# Stepwise mutation of a nanobody against a helix-turn-helix protein

A tyrosine in the target's last helix, flanked by a glutamate and a leucine, marked the site addressed here. The target was a helix-turn-helix domain-containing protein from Mycobacteriaceae, and the binder was a 117-residue nanobody. All structures and changes in binding were predicted, not measured.

Target sequence: MTDTIAVTATDPDTEAVDEVLGREEAANYLKISLPTFMDLIKRGELRAAKVGRQWRIKRSWIEEYLENAAAASA

Starting nanobody: QLQLVESGGGLVQAGGSLRLSCTASGSTIYMGWFRQGPGKEREFVASIFWAGGRTYYVDSVKGRFTISRDNAKNTLYLQMNSLKSEDTAVYYCAAIRFEDGRPTQHWGKGTRVTVSS

The two are predicted to dock like this:
């Protein structure tokens, strides 16, 4: 196996490493409505954790979702 | 329809610099650069998220390429320094925004970069 190019996506900036967002904040990040955002969660397309009665979404989970969407075959 | 128009490609000698631009016809939540070299598959180069401005690079371009954006102009930039022959490729601007509840890909037509030794 020959591998002459390493692909390492990432150097997050020096700010907060991986912010945790509530569902409203996550929906705003994606510029979509809260119901549309919750549909993504229900379909299993976007990772989220429910802690008690609150939803928690890591920014890195949203960014990975978008990177995968950008890289998907048309 | 979101449209992406790249510019700034050309012929440059190794060690030289180029600056690519991509103007979007509307707002996006993600923009990035991909490239396709001769006989190769399209590969990721760099990306930037509108929220927080976080940037990511493929390892082979770190320290040489800088991605940035101007939100007022809906324009994405890629400053390419210390160019090498292996950077020769067609560079594509890509963007994501949600349309009808789905993340929709948008691609430019590409701008050719040729690095001569």
């Amino acid at each position: 196996m020959t591998d002459t190019i390493a692909v390492t996506a990432t150097d997050p900036d020096t700010e907060a490493v991986d912010e945790v967002l509530g569902r409203e904040e996550a929906a705003n990040y994606l510029k979509i409505s809260l119901p549309t955002f919750m549909d993504l969660i229900k379909r299993g397309e976007l990772r989220a954790a429910k802690v008690g009665r609150q939803w928690r979404i890591k920014r890195s989970w949203i960014e990975e979702y978008l990177e995968n969407a950008a890289a998907a075959s048309a | 329809q979101l449209q992406l128009v790249e510019s700034g490609g050309g012929l440059v000698q190794a060690g030289g610099s180029l600056r690519l631009s991509c103007t979007a016809s509307g707002s996006t939540i993600y923009m990035g650069w991909f490239r396709q070299g001769p006989g190769k598959e399209r590969e990721f180069v760099a990306s930037i998220f509108w929220a927080g401005g976080r940037t990511y690079y493929v390892d082979s371009v770190k320290g040489r390429f800088t991605i940035s954006r101007d939100n007022a102009k809906n324009t994405l930039y890629l400053q390419m320094n210390s160019l090498k022959s292996e950077d020769t490729a067609v560079y594509y601007c890509a963007a994501i925004r949600f349309e009808d509840g789905r993340p929709t890909q948008h691609w430019g037509k590409g701008t050719r970069v040729t690095v001569s030794s």

Numbering is sequential along each chain and follows no antibody scheme. Each step mutated the running best, initially the starting nanobody.

## 1. I29W, W50L

Binder I29 lay against target L30, K31 and L66, while binder W50 touched K31 and hydrogen-bonded to the target's Y29 backbone. The predicted consequence of I29W with W50L was greatly weakened binding. No reliable pose emerged. Crowding at position 29 or loss of the hydrogen bond may have been responsible.

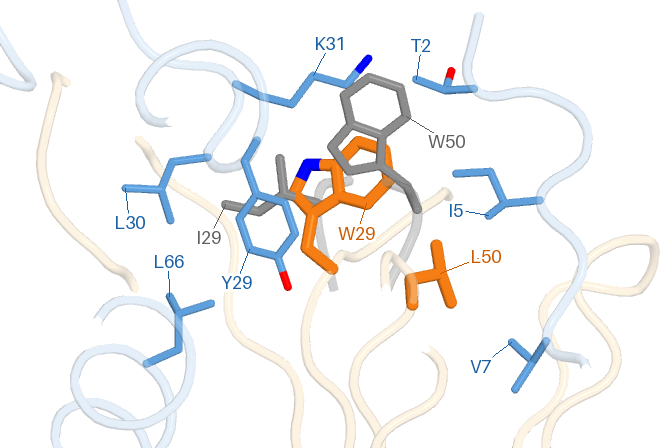
I29W and W50L, with old side chains gray, new ones orange, and target residues including Y29, L30, K31 and L66 blue. The close-ups each come from a single predicted structure, whose polar contacts are dashed; only those that persist from model to model count as bonds in the text.

## 2. T104V

Binder T104 had no persistent target contact. According to the prediction, the T104V variant bound worse than the running best. The valine also found no partner, but the pose moved and binder Y30 exchanged target E67 and A70 for I5. Local contacts did not explain the movement.

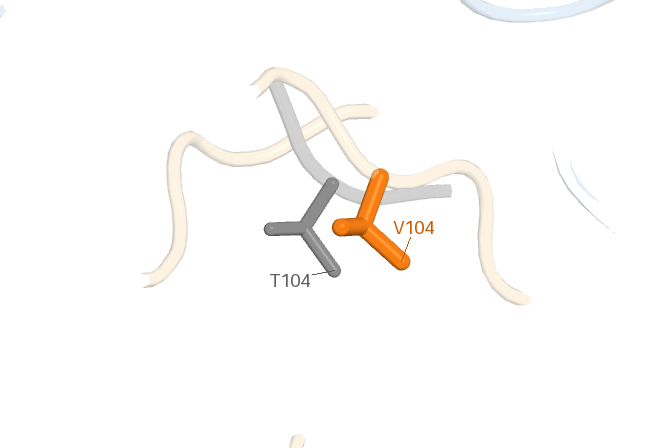
T104V, with no target residue near enough to draw.

## 3. Y30I

Binder Y30 contacted target L66, E67 and A70, hydrogen-bonding to E67. The Y30I variant differed little from the running best in predicted binding and was not retained. In an altered pose, the isoleucine met target I5 and A6, and binder F34 met target D3, T4 and I5. These contacts may have offset those lost on the helix.

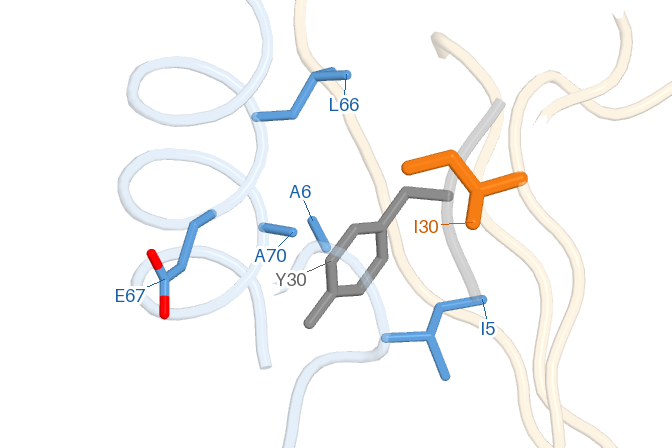
Y30I with target I5, A6, L66, E67 and A70.

## 4. G52K, F98D, P103G

Binder G52 lacked a stable partner, F98 sat among target L30, I32, L40 and Y65, and binder P103 rested on target Y65 and A69. In the model, G52K, F98D and P103G together seemed highly unfavorable to binding. The binder's placement was uncertain. Putting a charge in a hydrophobic pocket was one plausible cause.

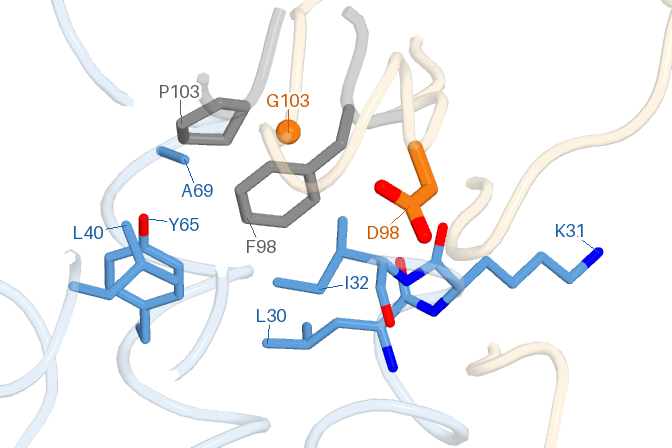
F98D and P103G overlaid on the earlier pose, near target L30, I32, L40, Y65 and A69.

## 5. I29V, Y30R, Q105L

Binder I29 and Y30 both touched target L66, and binder Q105 hydrogen-bonded to the target backbone at A69, A70 and A72. Carrying I29V, Y30R and Q105L, the binder was severely impaired in predicted binding. Without a dependable structure, the loss could not be traced to particular contacts.

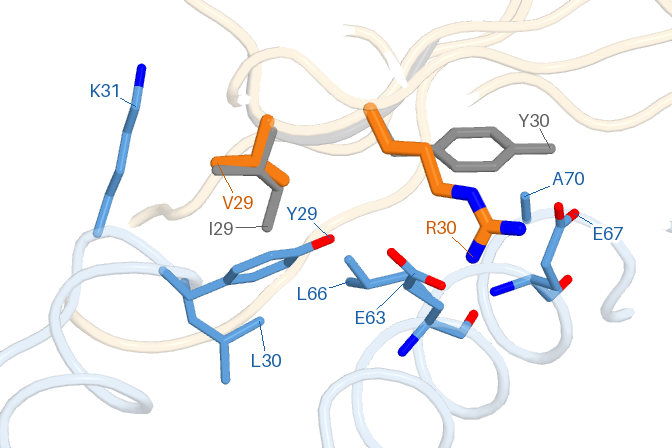
Y30R and I29V overlaid on the earlier pose, near target L30, K31, L66 and E67.

## 6. T28S, Y30K

Binder T28 grazed target K31, and binder Y30 lay along the target's last helix. The computed consequence of T28S with Y30K was much weaker binding. The complex was poorly defined, although lysine may have been ill suited to the nonpolar surface of target L66 and A70.

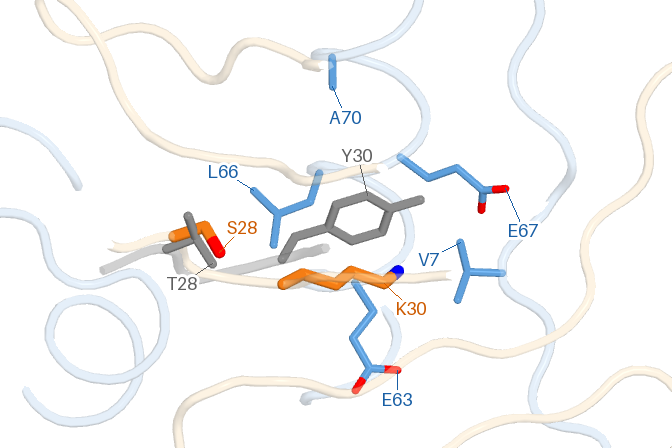
Y30K and T28S with target V7, E63, L66, E67 and A70.

## 7. Y30A, P103S

Binder Y30 and P103 together covered target Y65, L66, E67, A69 and A70. According to the prediction, the Y30A/P103S variant bound far worse than the running best. It could not be placed reliably. Removing both rings probably sacrificed nonpolar contact with the helix.

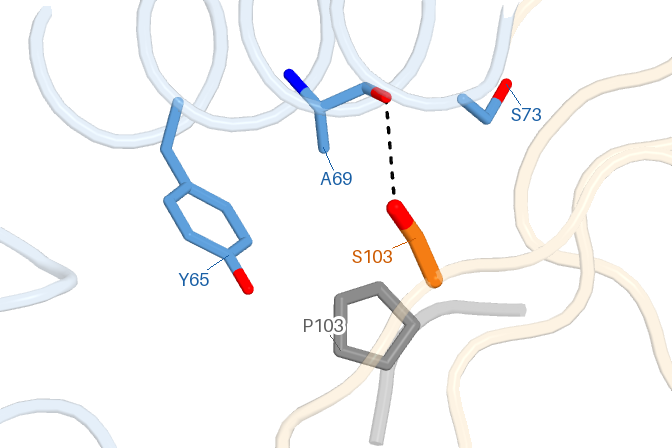
P103S with target Y65, A69 and S73.

## 8. G52Y, I96L, Q105L

Binder G52 had no regular contact, I96 touched target A69 and A70, and binder Q105 hydrogen-bonded to the nearby target backbone. The G52Y/I96L/Q105L variant was a stronger predicted binder and became the running best.

The new tyrosine reached target Y29 and R59, binder L96 met target L66, and binder L105 covered target A70, S73 and A74. Binder F34 and W107 also reached A74, and the binder's T28 backbone hydrogen-bonded to target K31. Broader packing probably outweighed the hydrogen bonds lost at binder positions 30 and 105, though no single mutation could be credited.

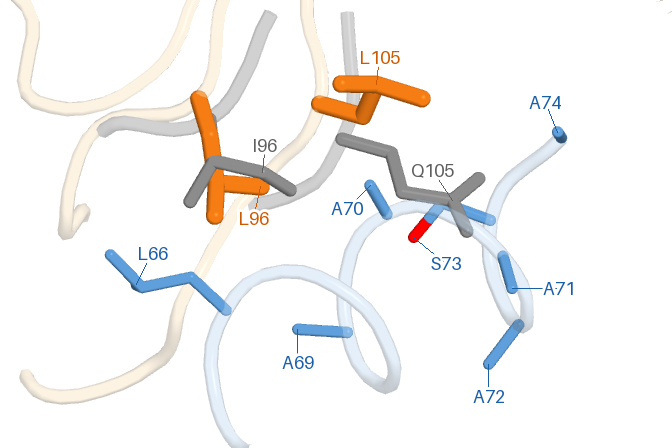
Q105L and I96L with target L66 and A69 through A74.

## 9. T28A, R54E, G101A

Binder T28 held target K31 through its backbone, binder R54 formed a salt bridge with target E63, and binder G101 skimmed target T36, L40 and R43. When modelled in the running best, T28A, R54E and G101A seemed unfavorable to binding. Both alanines made only marginal contact. The glutamate paired with target R59 but lay near E63, so repulsion may have contributed, alongside the lost bond to K31.

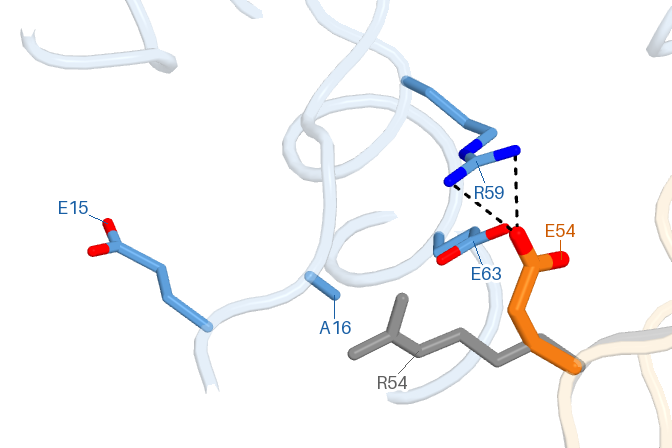
R54E with target E15, A16, R59 and E63.

## 10. I29L, F49K, P103F

Binder I29 touched target L30, K31 and L66; binder F49 spanned target E63, L66 and E67; and binder P103 met target Y65 and A69. Carrying I29L, F49K and P103F, the binder was greatly impaired in computed binding. No trustworthy pose resulted. Lost aromatic packing at position 49 or excess bulk at 103 could have been the cause.

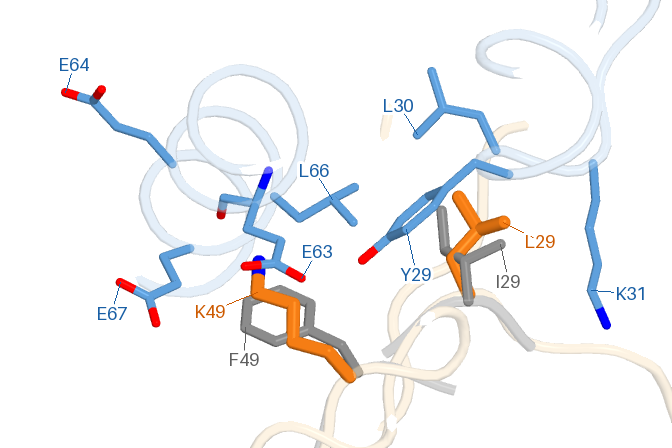
F49K and I29L overlaid on the earlier pose, near target L30, K31, E63, L66 and E67.

## 11. Y30K, Y52S, T104V

Binder Y30 touched target A70, binder Y52 leaned on target Y29 and R59, and binder T104 had no lasting partner. The predicted consequence of Y30K, Y52S and T104V was sharply weakened binding. The interface was unresolved, perhaps because two aromatic contacts were removed at once.

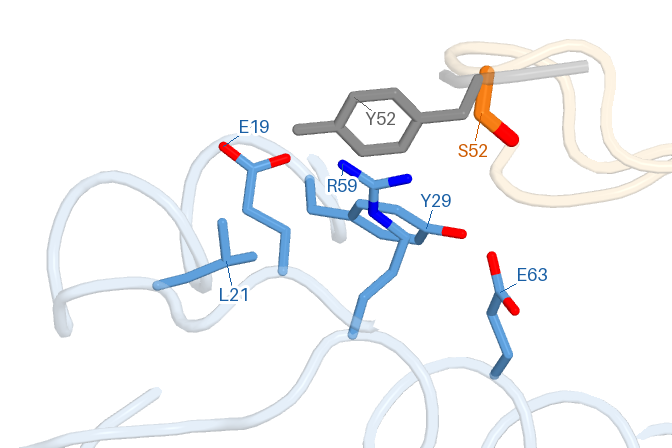
Y52S overlaid on the earlier pose, near target E19, L21, Y29, R59 and E63.

## 12. F49R, Y52G

Binder F49 rested on target E63, L66 and E67, and binder Y52 on target Y29 and R59. According to the prediction, the F49R/Y52G variant bound much worse than the running best. Its position was uncertain. Glycine 52 had been compatible with a defined pose earlier, suggesting that arginine replaced the phenyl ring poorly despite the neighboring glutamates.

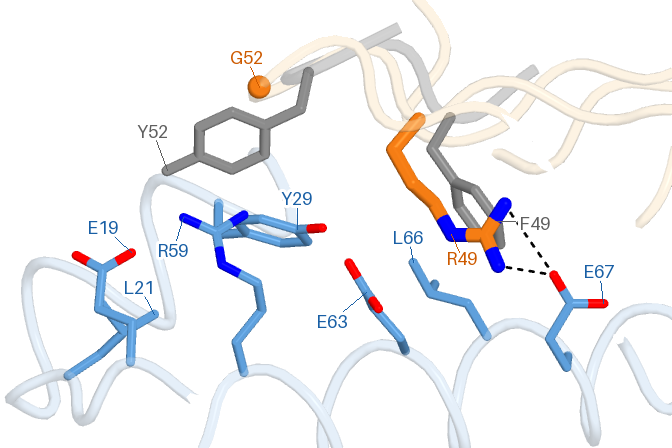
F49R and Y52G with target Y29, R59, E63, L66 and E67.

## 13. A51D

Binder A51 touched target Y29. The A51D variant was a stronger binder in the model and became the running best. The aspartate formed a salt bridge with target K31, and binder Y30 regained contact with target E67. Pairing with the lysine's positive charge was the likely benefit.

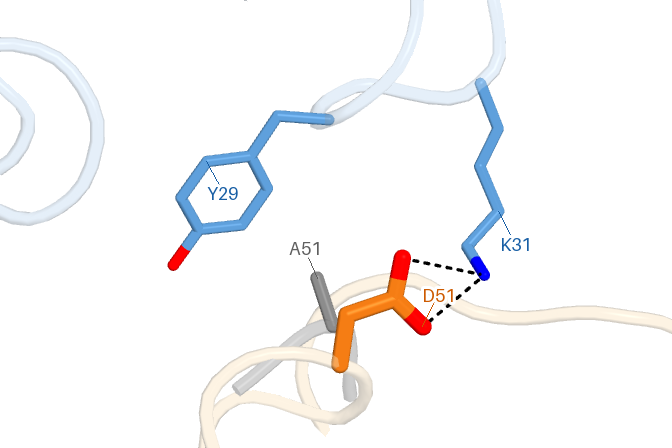
A51D with target Y29 and K31.

## 14. I29S, F98M

Binder I29 and F98 covered the hydrophobic patch of target L30, I32, L40, Y65 and L66. When modelled in the running best, I29S and F98M seemed strongly unfavorable to binding. The pose changed, with methionine keeping the phenylalanine's partners and serine touching target L66 and hydrogen-bonding to the target's L30 backbone. That bond apparently could not repay the reduced nonpolar bulk.

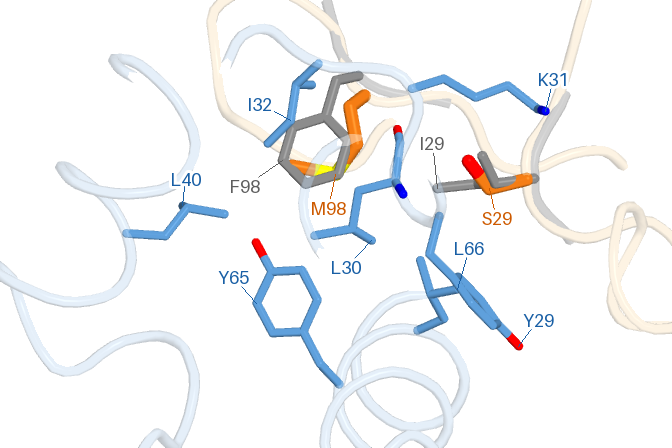
F98M and I29S with target L30, I32, L40, Y65 and L66.

## 15. Y52E, L96I, F98M

Binder Y52 contacted target Y29 and R59, binder L96 touched target L66, and binder F98 filled the hydrophobic pocket. Carrying Y52E, L96I and F98M, the binder was impaired in predicted binding. In a displaced pose, the isoleucine added target A70, but methionine missed target L40 and glutamate found no stable partner. Lost aromatic packing probably outweighed new hydrogen bonds to target E67.

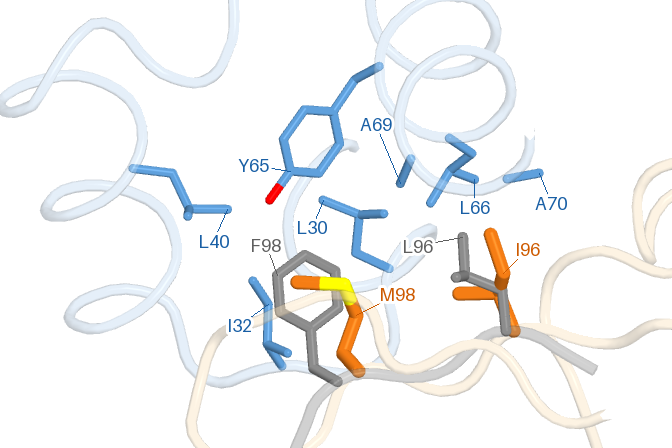
F98M and L96I with target L30, I32, L40, Y65, L66 and A70.

## 16. Y30F, T55I

Binder Y30 lay against target E67 and A70, whereas binder T55 made no consistent contact. The computed consequence of Y30F with T55I was weakened binding. The phenylalanine only brushed target A70, and the isoleucine target P12. The binder moved, losing contacts with target K31, E67 and A74, which may have explained the decline.

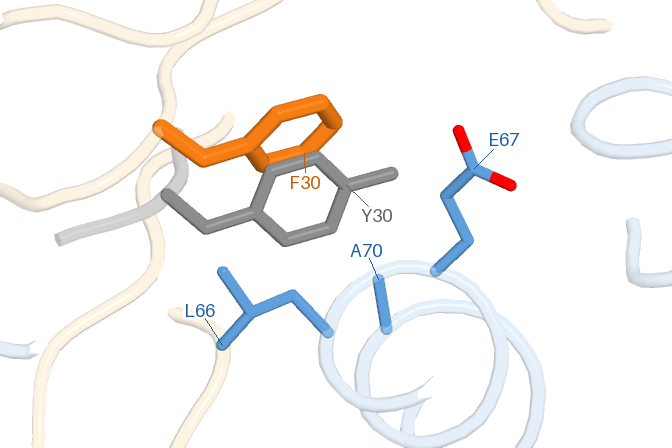
Y30F with target L66, E67 and A70.

## 17. Y30L, Y56N

Binder Y30 still touched target E67 and A70, while binder Y56 scarcely reached target E63 and E67. According to the prediction, the Y30L/Y56N variant bound better than the running best, and it was retained. The leucine settled against target L66, and the asparagine hydrogen-bonded to E67. Either the nonpolar match or the polar one, or both, may have helped.

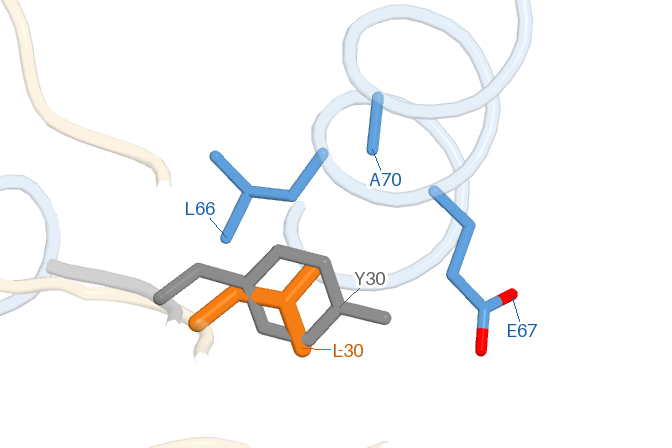
Y30L with target L66, E67 and A70.

## The resulting design and the target's preferences

The best design came from step 17 and carried Y30L, A51D, G52Y, Y56N, I96L and Q105L. Its predicted binding was far better than at the start, and its interface was modelled with confidence.

Final nanobody: QLQLVESGGGLVQAGGSLRLSCTASGSTILMGWFRQGPGKEREFVASIFWDYGRTNYVDSVKGRFTISRDNAKNTLYLQMNSLKSEDTAVYYCAALRFEDGRPTLHWGKGTRVTVSS

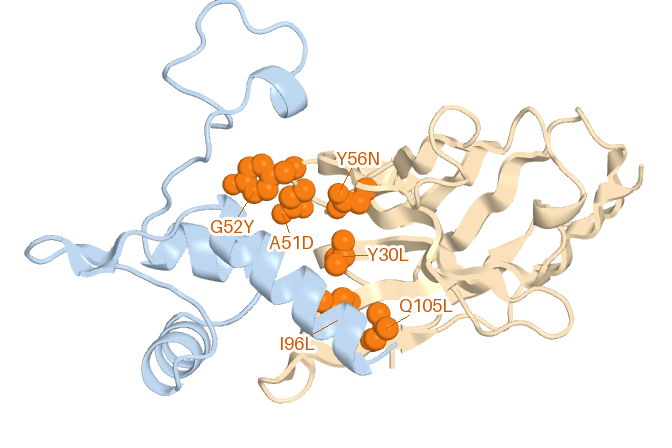
The final complex, with the target pale blue, the binder pale orange and the mutated side chains as orange spheres.

The predictions favored a hydrophobic center, with binder F98 among target L30, I32, L40 and Y65, and binder I29, L30, F49 and L96 around target L66. Binder P103 and L105 extended this nonpolar cover toward the target's C terminus. At the rim, they favored an aromatic residue at binder position 52 against target Y29 and R59, and complementary polar groups: an acid at 51 for target K31, a base at 54 for target E63, and an amide at 56 for target E67. Only A51D was isolated as an improvement.

The predictions disfavored combinations that put charged or small polar residues at binder positions 29, 30, 49 or 98, replaced P103, or removed the ring at 52 or 98. Even the non-contacting T104 was better left as threonine than changed to valine. Overall, the favored binder kept its center nonpolar and placed charges at the edge, beside opposite charges on the target.